Tuning a nanobody against a RICIN domain-containing protein

The site on this RICIN domain-containing protein poses a mixed chemical problem. Its strands carry valine and isoleucine side chains that favor a nonpolar partner, while the surrounding loops present acids, arginines and exposed backbone. A binder has to cover the greasy surface without leaving the polar groups cut off from both water and hydrogen-bond partners.

Target sequence: MSAKTTIVVRNYSDGTSLAAGEGGRLRSRDSTARPQTWILTEVDSFGDGVGICTFSSTASPGTCLQAAGVGAAVTHEAGDGESSAQLWVVEPGGETTIGAVGSRGAVLQGNGPDAPVTLVRARGTLNQRWILHAE

Starting nanobody: QVQLVESGGGLVQAGGSLRLSCAASGSVFSIILMGWYRQAPGKQRDFLAVILRNGRPYYADSVKGRFTISRDNAKNTAYLQMNSLKVEDTAVYYCAALSPGSPVSDYWGQGTQVTVSS

Computed backbone of the complex, before any changes:
């Protein structure tokens, strides 16, 4: 049985929040806007609290955060839990990178309000860190 | 530290099979995911399969039905059974492991060559 937690996903650098937009796009909502929630489903959990997870959109039900190629915009797509592109590594403590299982070394990056969210090489920048806040 | 050693690569005719092994040593108790990737000359490294600590596998669409990943946690070894091999499967095959921490650590083997001849 997989643990599920309803969360808000905020970028550490500027407080923008992850949002499912139209056409499978992700958008960063301004820090003052009402955030969307996501259902974080833990597929496997490990020592020290590291998890392999899916992120399901509550605003666009039936879709999950999906990796694209490195350098490309990340999307939300129909999800059944079978796609490796919808698996993400999260770290303990509520502040984490969100790393693609299928493209190791690549992480989710926020790019400011109303901008696409991208999959990029991890470089340790603040915009590649996210706060997962339980609701 | 984790070290990964791949074995089982080689030359095989199209339609044939190979089984790759990836033996992990070192701090192996913490390995949470093991996976297989490949890289053909001039191409980016492609994801093939991962197997979680709980034994659940995930596959790239390009290899579903032909490749099977498994792991033996007692031996800290992952396997990739590759059937119905095609010339397009020619590549260096890499094992990877993920270990927990802050930040998490990725480990890679040196790779094993698989060559599929027509």

All structures and binding effects here come from computed models of the complex, not from measurements. Numbering is sequential along each chain rather than by an antibody scheme. Residues belong to the nanobody unless marked as the target's, and CDR1, CDR2 and CDR3 are its binding loops. Each round mutates the incumbent, the best design so far, and is compared with it.

Problem: In round 1, is the predicted effect of Y58F and S99G on affinity enhancing, neutral or detrimental?

Solution: Enhancing, and both mutations carry forward in a new incumbent. In CDR2, F58 rests against target E82, S84 and L87 just as the tyrosine does, so the hydroxyl appears dispensable. Position 99 in CDR3 has no stable contact before or after. The contacts do not explain the gain.

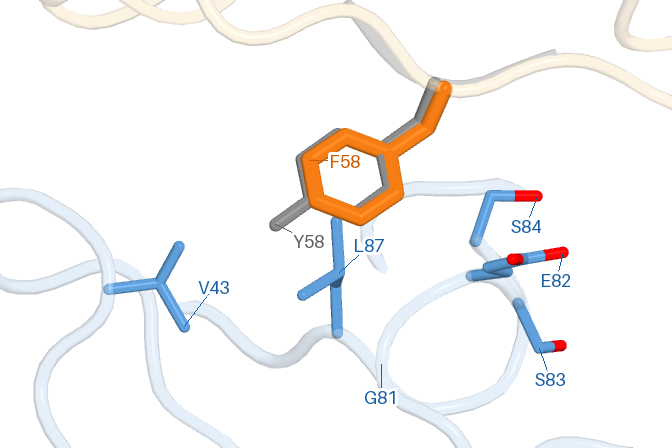
Y58F beside target E82, S84 and L87, with the old side chain gray, the new one orange and target residues blue. Throughout, dashed lines are the polar contacts of just the one model drawn; the text goes by what most predictions agree on, which may be fewer bonds.

Problem: In the model, do I31V and L98F tighten or loosen the complex in round 2?

Solution: They loosen it greatly, leaving no reliable pose. In the incumbent, I31 in CDR1 only grazes target F46, while L98 in CDR3 sits against target V89. A rigid phenyl ring may fit poorly in the leucine's space, although either mutation could be responsible.

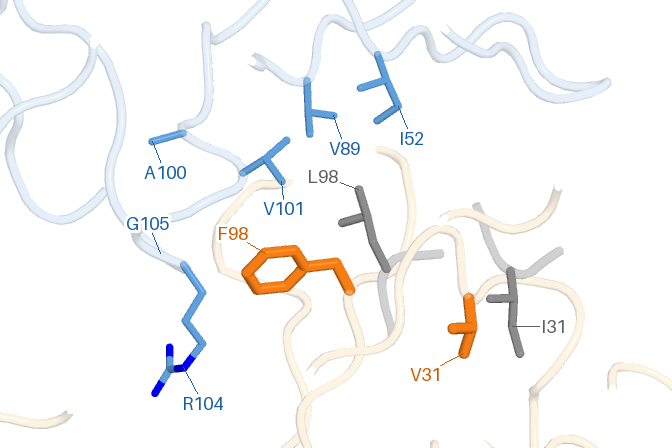
L98F and I31V, with target I52, V89, V101 and R104.

Problem: Would round 3's L98I and V104F be worth keeping for binding?

Solution: Not especially; predicted binding barely changes, and the incumbent stays. Position 98 trades target V89 for target R104, which framework Y37 now also touches. In CDR3, F104 covers target V50, V89 and E91 as the valine does, but loses the backbone hydrogen bond to that glutamate. Gains and losses may roughly cancel.

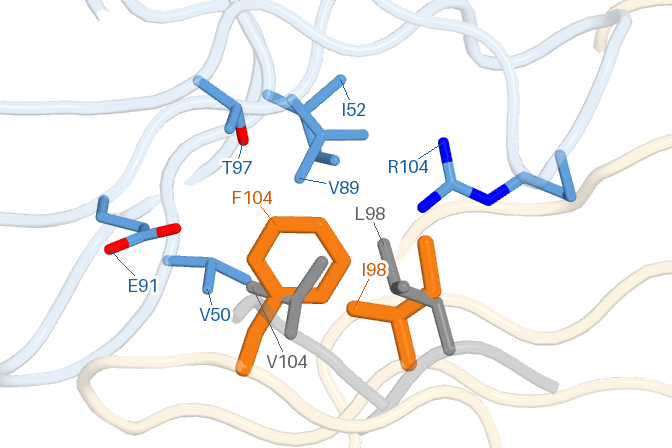
V104F and L98I among target V50, V89, E91 and R104.

Problem: How would you classify the effect of I32Y, L98Q and D106Y on predicted affinity in round 4?

Solution: Strongly detrimental, and the nanobody cannot be placed with confidence. In the incumbent, I32 in CDR1 meets target F46, V50 and I52, L98 meets target V89, and D106 in CDR3 forms a salt bridge with target R104. The mutations add bulk, add polarity and remove a charge, respectively, and any of these could be costly.

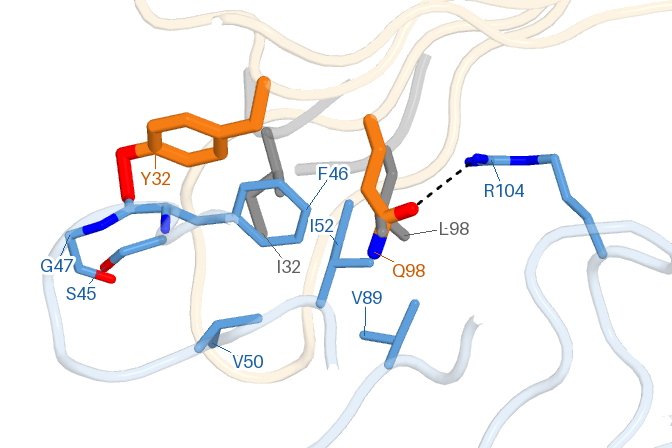
I32Y and L98Q near target F46, V50, I52 and V89.

Problem: Round 5 brings R56D and F58L. Is the modelled complex tighter or looser?

Solution: Much looser, with no dependable arrangement of the partners. The incumbent's R56, in CDR2, donates a hydrogen bond to the backbone of target G81. Aspartate cannot do that, and it would bring negative charge near target E82. Leucine, meanwhile, lacks the broad face that F58 lays against this loop.

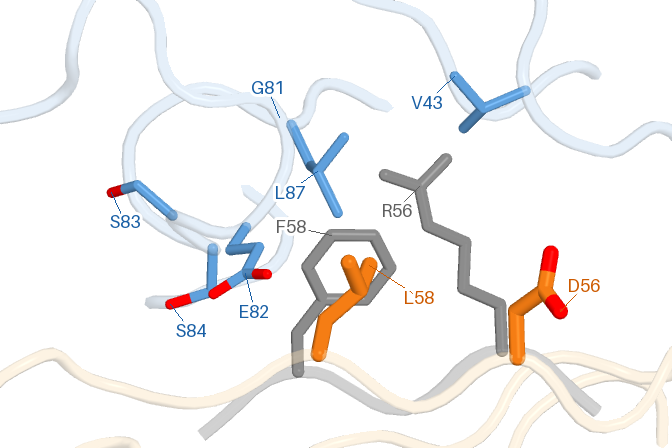
F58L and R56D beside target G81, E82, S84 and L87.

Problem: If round 6's I32N, V50D and L52K were adopted, would binding benefit?

Solution: No, predicted binding declines sharply and the pose becomes uncertain. Each original side chain touches nonpolar surface: I32 at target F46, V50 and I52, the nanobody's own V50 in CDR2 at target V101, and L52 at target I52 as well as target D44. Burying polar replacements there probably costs more than a lysine near that aspartate could repay.

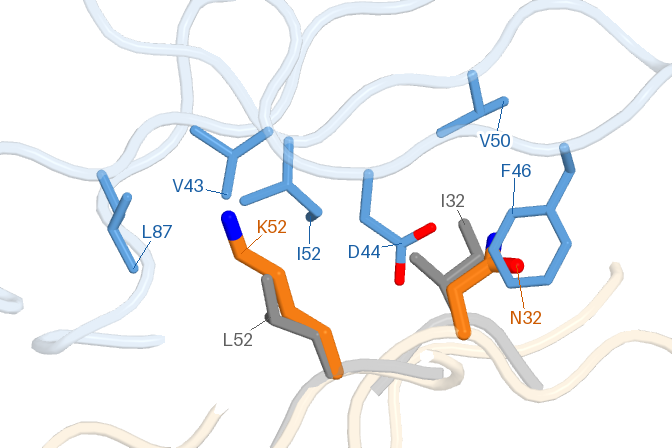
I32N and L52K laid onto the incumbent's pose, near target D44, F46, V50 and I52.

Problem: Are R53V and D106H, in round 7, expected to be enhancing, neutral or detrimental?

Solution: Highly detrimental, with no trustworthy pose. In the incumbent, R53 in CDR2 forms a salt bridge with target D44, hydrogen-bonds to the backbone of target S45 and leans on target F46. Valine has neither the charge nor the reach for this, and histidine removes the acid facing target R104. Losing both charge pairs is a plausible cause.

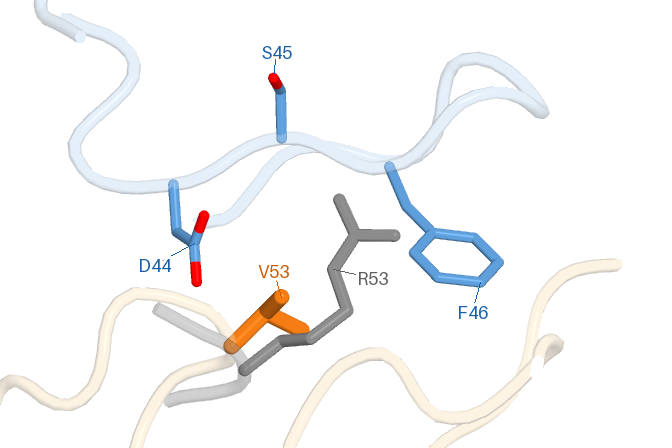
R53V with target D44, S45 and F46.

Problem: Do V50A and V104Q tighten or loosen the computed complex in round 8?

Solution: They loosen it severely, and the model finds no convincing placement. Alanine shortens the side chain that reaches target V101. Glutamine puts a polar amide where V104 lies against target V50, V89 and E91. Both changes probably weaken nonpolar packing.

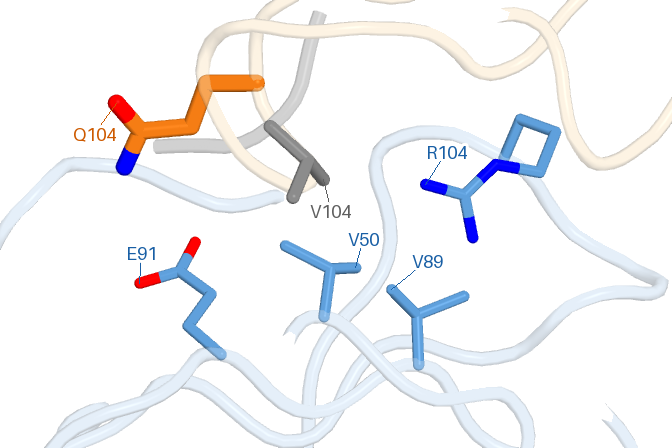
V104Q laid onto the incumbent's pose, beside target V50, V89 and E91.

Problem: Are round 9's L33M and P100R worth adopting for binding?

Solution: Yes, predicted binding improves greatly, and both join the incumbent. P100 in CDR3 only brushes target D48 and V50, whereas R100 forms a salt bridge with that aspartate. In CDR1, M33 keeps the leucine's contacts with target I52 and V101. A salt bridge from framework K64 to target E82 is lost. The new charge pair is the likeliest source of the gain, but the flexible methionine may contribute.

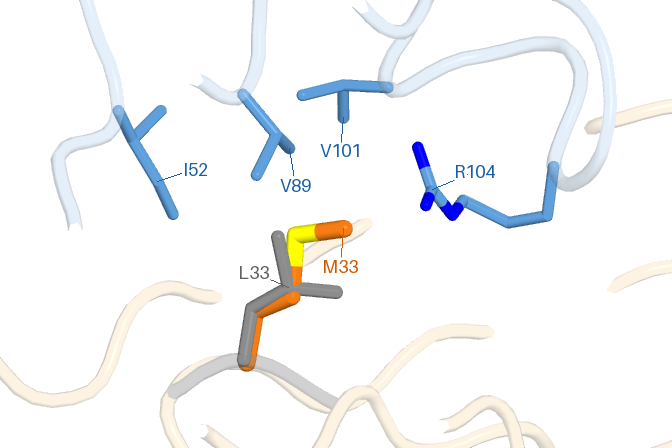
L33M near target I52, V89 and V101.

Problem: For round 10, how would you classify the predicted effect of V28T and P103Y on affinity?

Solution: Strongly detrimental, so both are dropped. Position 28 in CDR1 makes no lasting contact either way. P103 in CDR3 skims target E91, while Y103 lies on target V50, V89 and E91 and makes a backbone hydrogen bond to target R104. F58 also gains target V43, but V104 loses target V50 and E91. The tyrosine may be displacing its neighbor in this pose, though that hardly explains so large a loss.

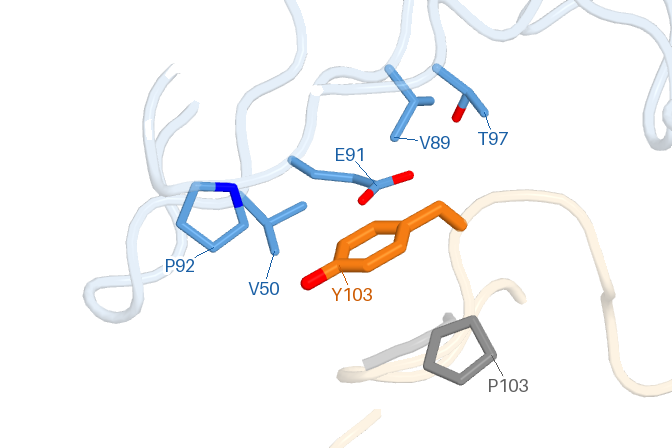
P103Y near target V50, V89 and E91, with the earlier nanobody laid onto the new pose.

Problem: With R56E and G101N in round 11, does the modelled complex tighten or loosen?

Solution: It loosens. R56 lies against target V43 and hydrogen-bonds to the backbone of target G81; E56 loses the bond and scarcely reaches the valine. In CDR3, N101 gives up the glycine's faint touch on target V50. L52 gains target V43 and K64 regains target E82, apparently without making up the difference. As in round 5, an acid at 56 may suit this acidic loop poorly.

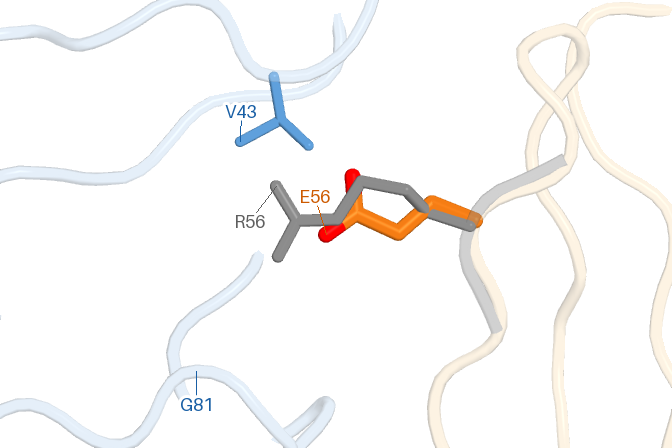
R56E beside target V43 and G81.

Problem: Would I32F, R56K and P103Y, in round 12, be worth keeping?

Solution: Yes, predicted binding improves, and all three enter the incumbent. F32 loses the isoleucine's contact with target F46, K56 loses the bond to target G81 and only grazes target V43, and Y103 settles on target A122.

The whole pose shifts, however. M33 gains target F46, and R53 gains hydrogen bonds to the backbone of target S45 and F46, while Y37, L98 and V104 let go of target V101, V89 and V50, respectively. The benefit may come from this reseating, which cannot be assigned to one mutation. Compare round 10: the same tyrosine lands elsewhere when its companions differ.

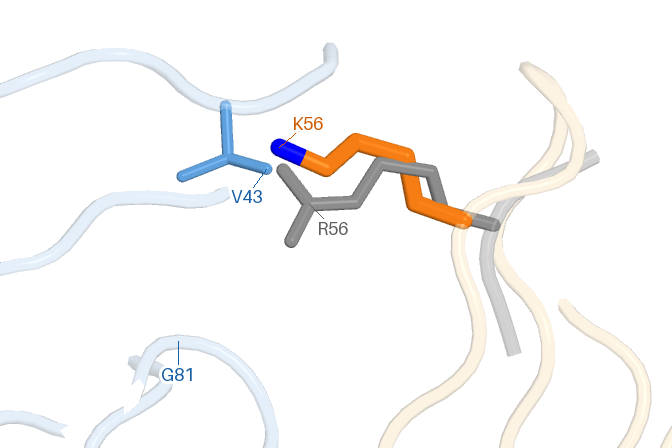
R56K with target V43 and G81.

Problem: Round 13 combines R53G, K56R and R100L. Is the predicted effect enhancing, neutral or detrimental?

Solution: Detrimental. G53 keeps the backbone hydrogen bond to target D44 but loses the arginine's hold on target S45 and F46. L100 touches target F46, V50, I52 and V89, at the price of the salt bridge to target D48. R56 and I31 gain packing on target V43 and F46, respectively, while the nanobody's V50 leaves target V101. Broader nonpolar contact does not seem to replace the lost polar bonds.

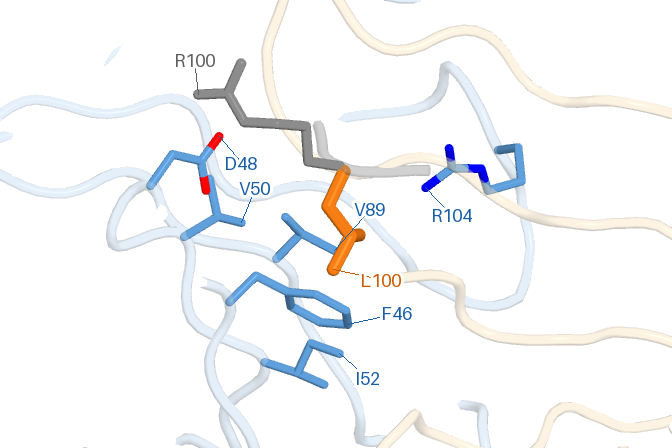
R100L among target F46, D48, V50, I52 and V89.

Problem: In the model for round 14, do L98K and S102T tighten or loosen the complex?

Solution: They loosen it greatly. L98 rests on target R104, whereas K98 makes only glancing contact with target V101 and R104. In CDR3, T102 firms up the serine's light contact with target G105 and V107 and hydrogen-bonds to target T97, and D106 gains packing on target R104. A positive lysine beside that arginine may outweigh these additions.

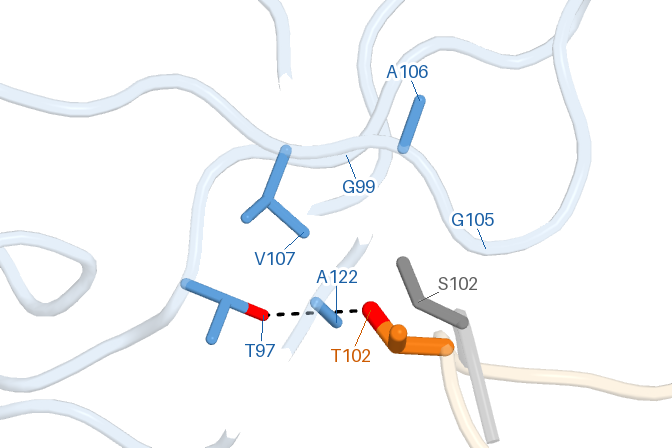
S102T near target T97, G105 and V107.

Problem: Would binding gain from round 15's Y59S, G101R and S102Y?

Solution: No, predicted binding declines. In CDR2, S59 preserves the tyrosine's main-chain hydrogen bonds to target E82 and S84. Y102 reaches target T97 instead of brushing target G105 and V107, and D61 gains a hydrogen bond to target S83. The clearest loss is G101's backbone bond to target R104, which may depend on glycine's flexibility; R101 also brings like charges together.

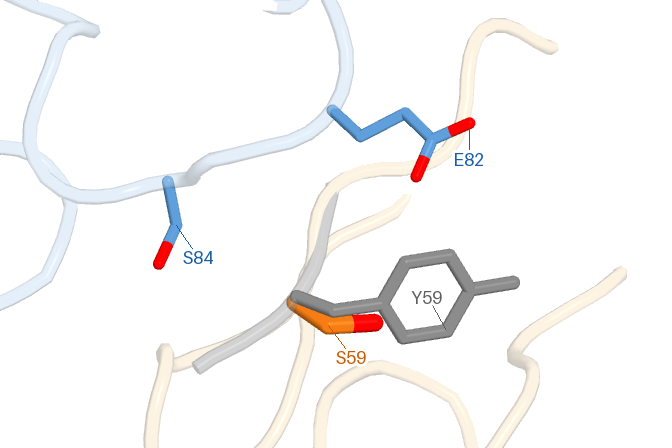
Y59S beside target E82 and S84.

Problem: How would you classify N54R and F58L, in round 16, for predicted affinity?

Solution: Very detrimental, with no credible pose. In CDR2, the incumbent's N54 hydrogen-bonds to the backbone of target V43 and nestles against target D44. F58 spreads across target V43, G81 through S84, and L87. A long arginine and a smaller leucine probably cannot reproduce these close fits.

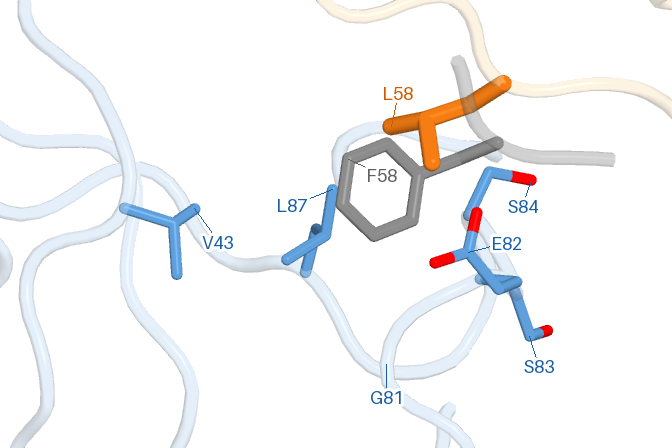
F58L against target V43, G81, E82, S83, S84 and L87.

Problem: Do round 17's N54L and G101L make the computed complex tighter or looser?

Solution: Far looser. L54 keeps its contacts with target D44 but has no amide to bond with target V43, and L101 loses the backbone bond to target R104. R53 gains a salt bridge to target D44 but loses its bond to target F46, and L98 parts from target R104. The disturbance appears to spread within both loops.

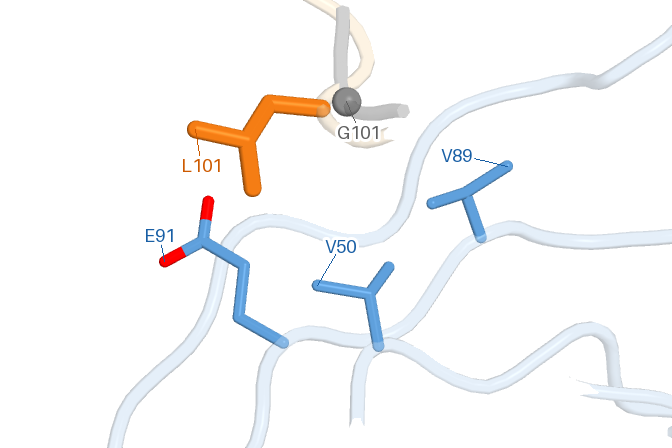
G101L near target V50, V89 and E91.

Problem: If N54K, K56M and Y59T were adopted in round 18, would they be worth keeping?

Solution: No, predicted binding falls steeply. K54 stays on target D44 without forming a salt bridge and loses the bond to target V43, although M56 now lies against that valine. T59 loses the main-chain bonds to target E82 and S84, and R53 loses its bond to target F46. Since serine preserves the bonds at 59, threonine's branching or the accompanying mutations may be shifting the backbone.

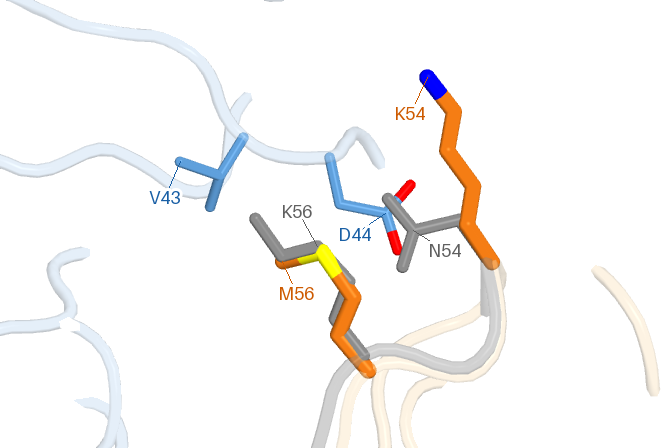
N54K and K56M beside target V43 and D44.

The best design overall is the incumbent from round 12, predicted to bind far better than the start and modelled with a confident interface. It carries I32F, L33M, R56K, Y58F, S99G, P100R and P103Y.

Final nanobody: QVQLVESGGGLVQAGGSLRLSCAASGSVFSIFMMGWYRQAPGKQRDFLAVILRNGKPFYADSVKGRFTISRDNAKNTAYLQMNSLKVEDTAVYYCAALGRGSYVSDYWGQGTQVTVSS

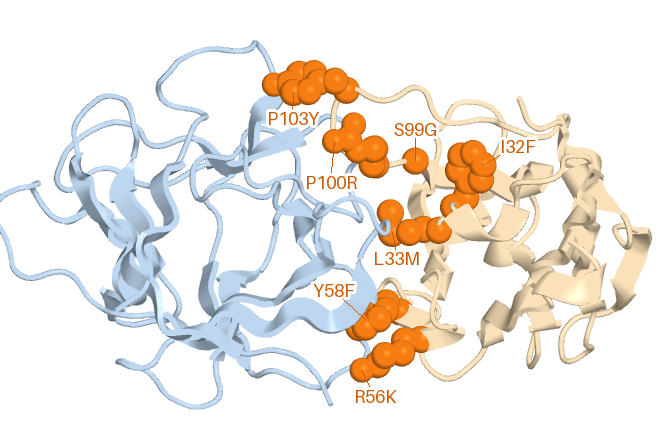
The final complex, with the target pale blue, the nanobody pale orange and side chains that differ from the start as orange spheres.

What does this target want? Every round changes several residues, so preferences at single positions remain inferences. The predictions favor a nonpolar center, with M33, V50 and L52 together covering target F46, I52 and V101, and an aromatic ring at 58 against the loop around target S84, supported by framework F47. Around this they favor specific polar partners: R53 and N54 along target V43 through F46, the main chain of 59 at target E82 and S84, and R100 and K64 opposite target D48 and D80. Target R104 is best served by an aliphatic residue at 98, backbone bonds from glycines at 99 and 101, and an acid at 106.

The predictions argue against charging the nonpolar center, placing an acid at 56, putting a polar or aromatic side chain at 98, and replacing N54, G101 or the ring at 58. They also warn against trading established hydrogen bonds and salt bridges for extra nonpolar contact alone.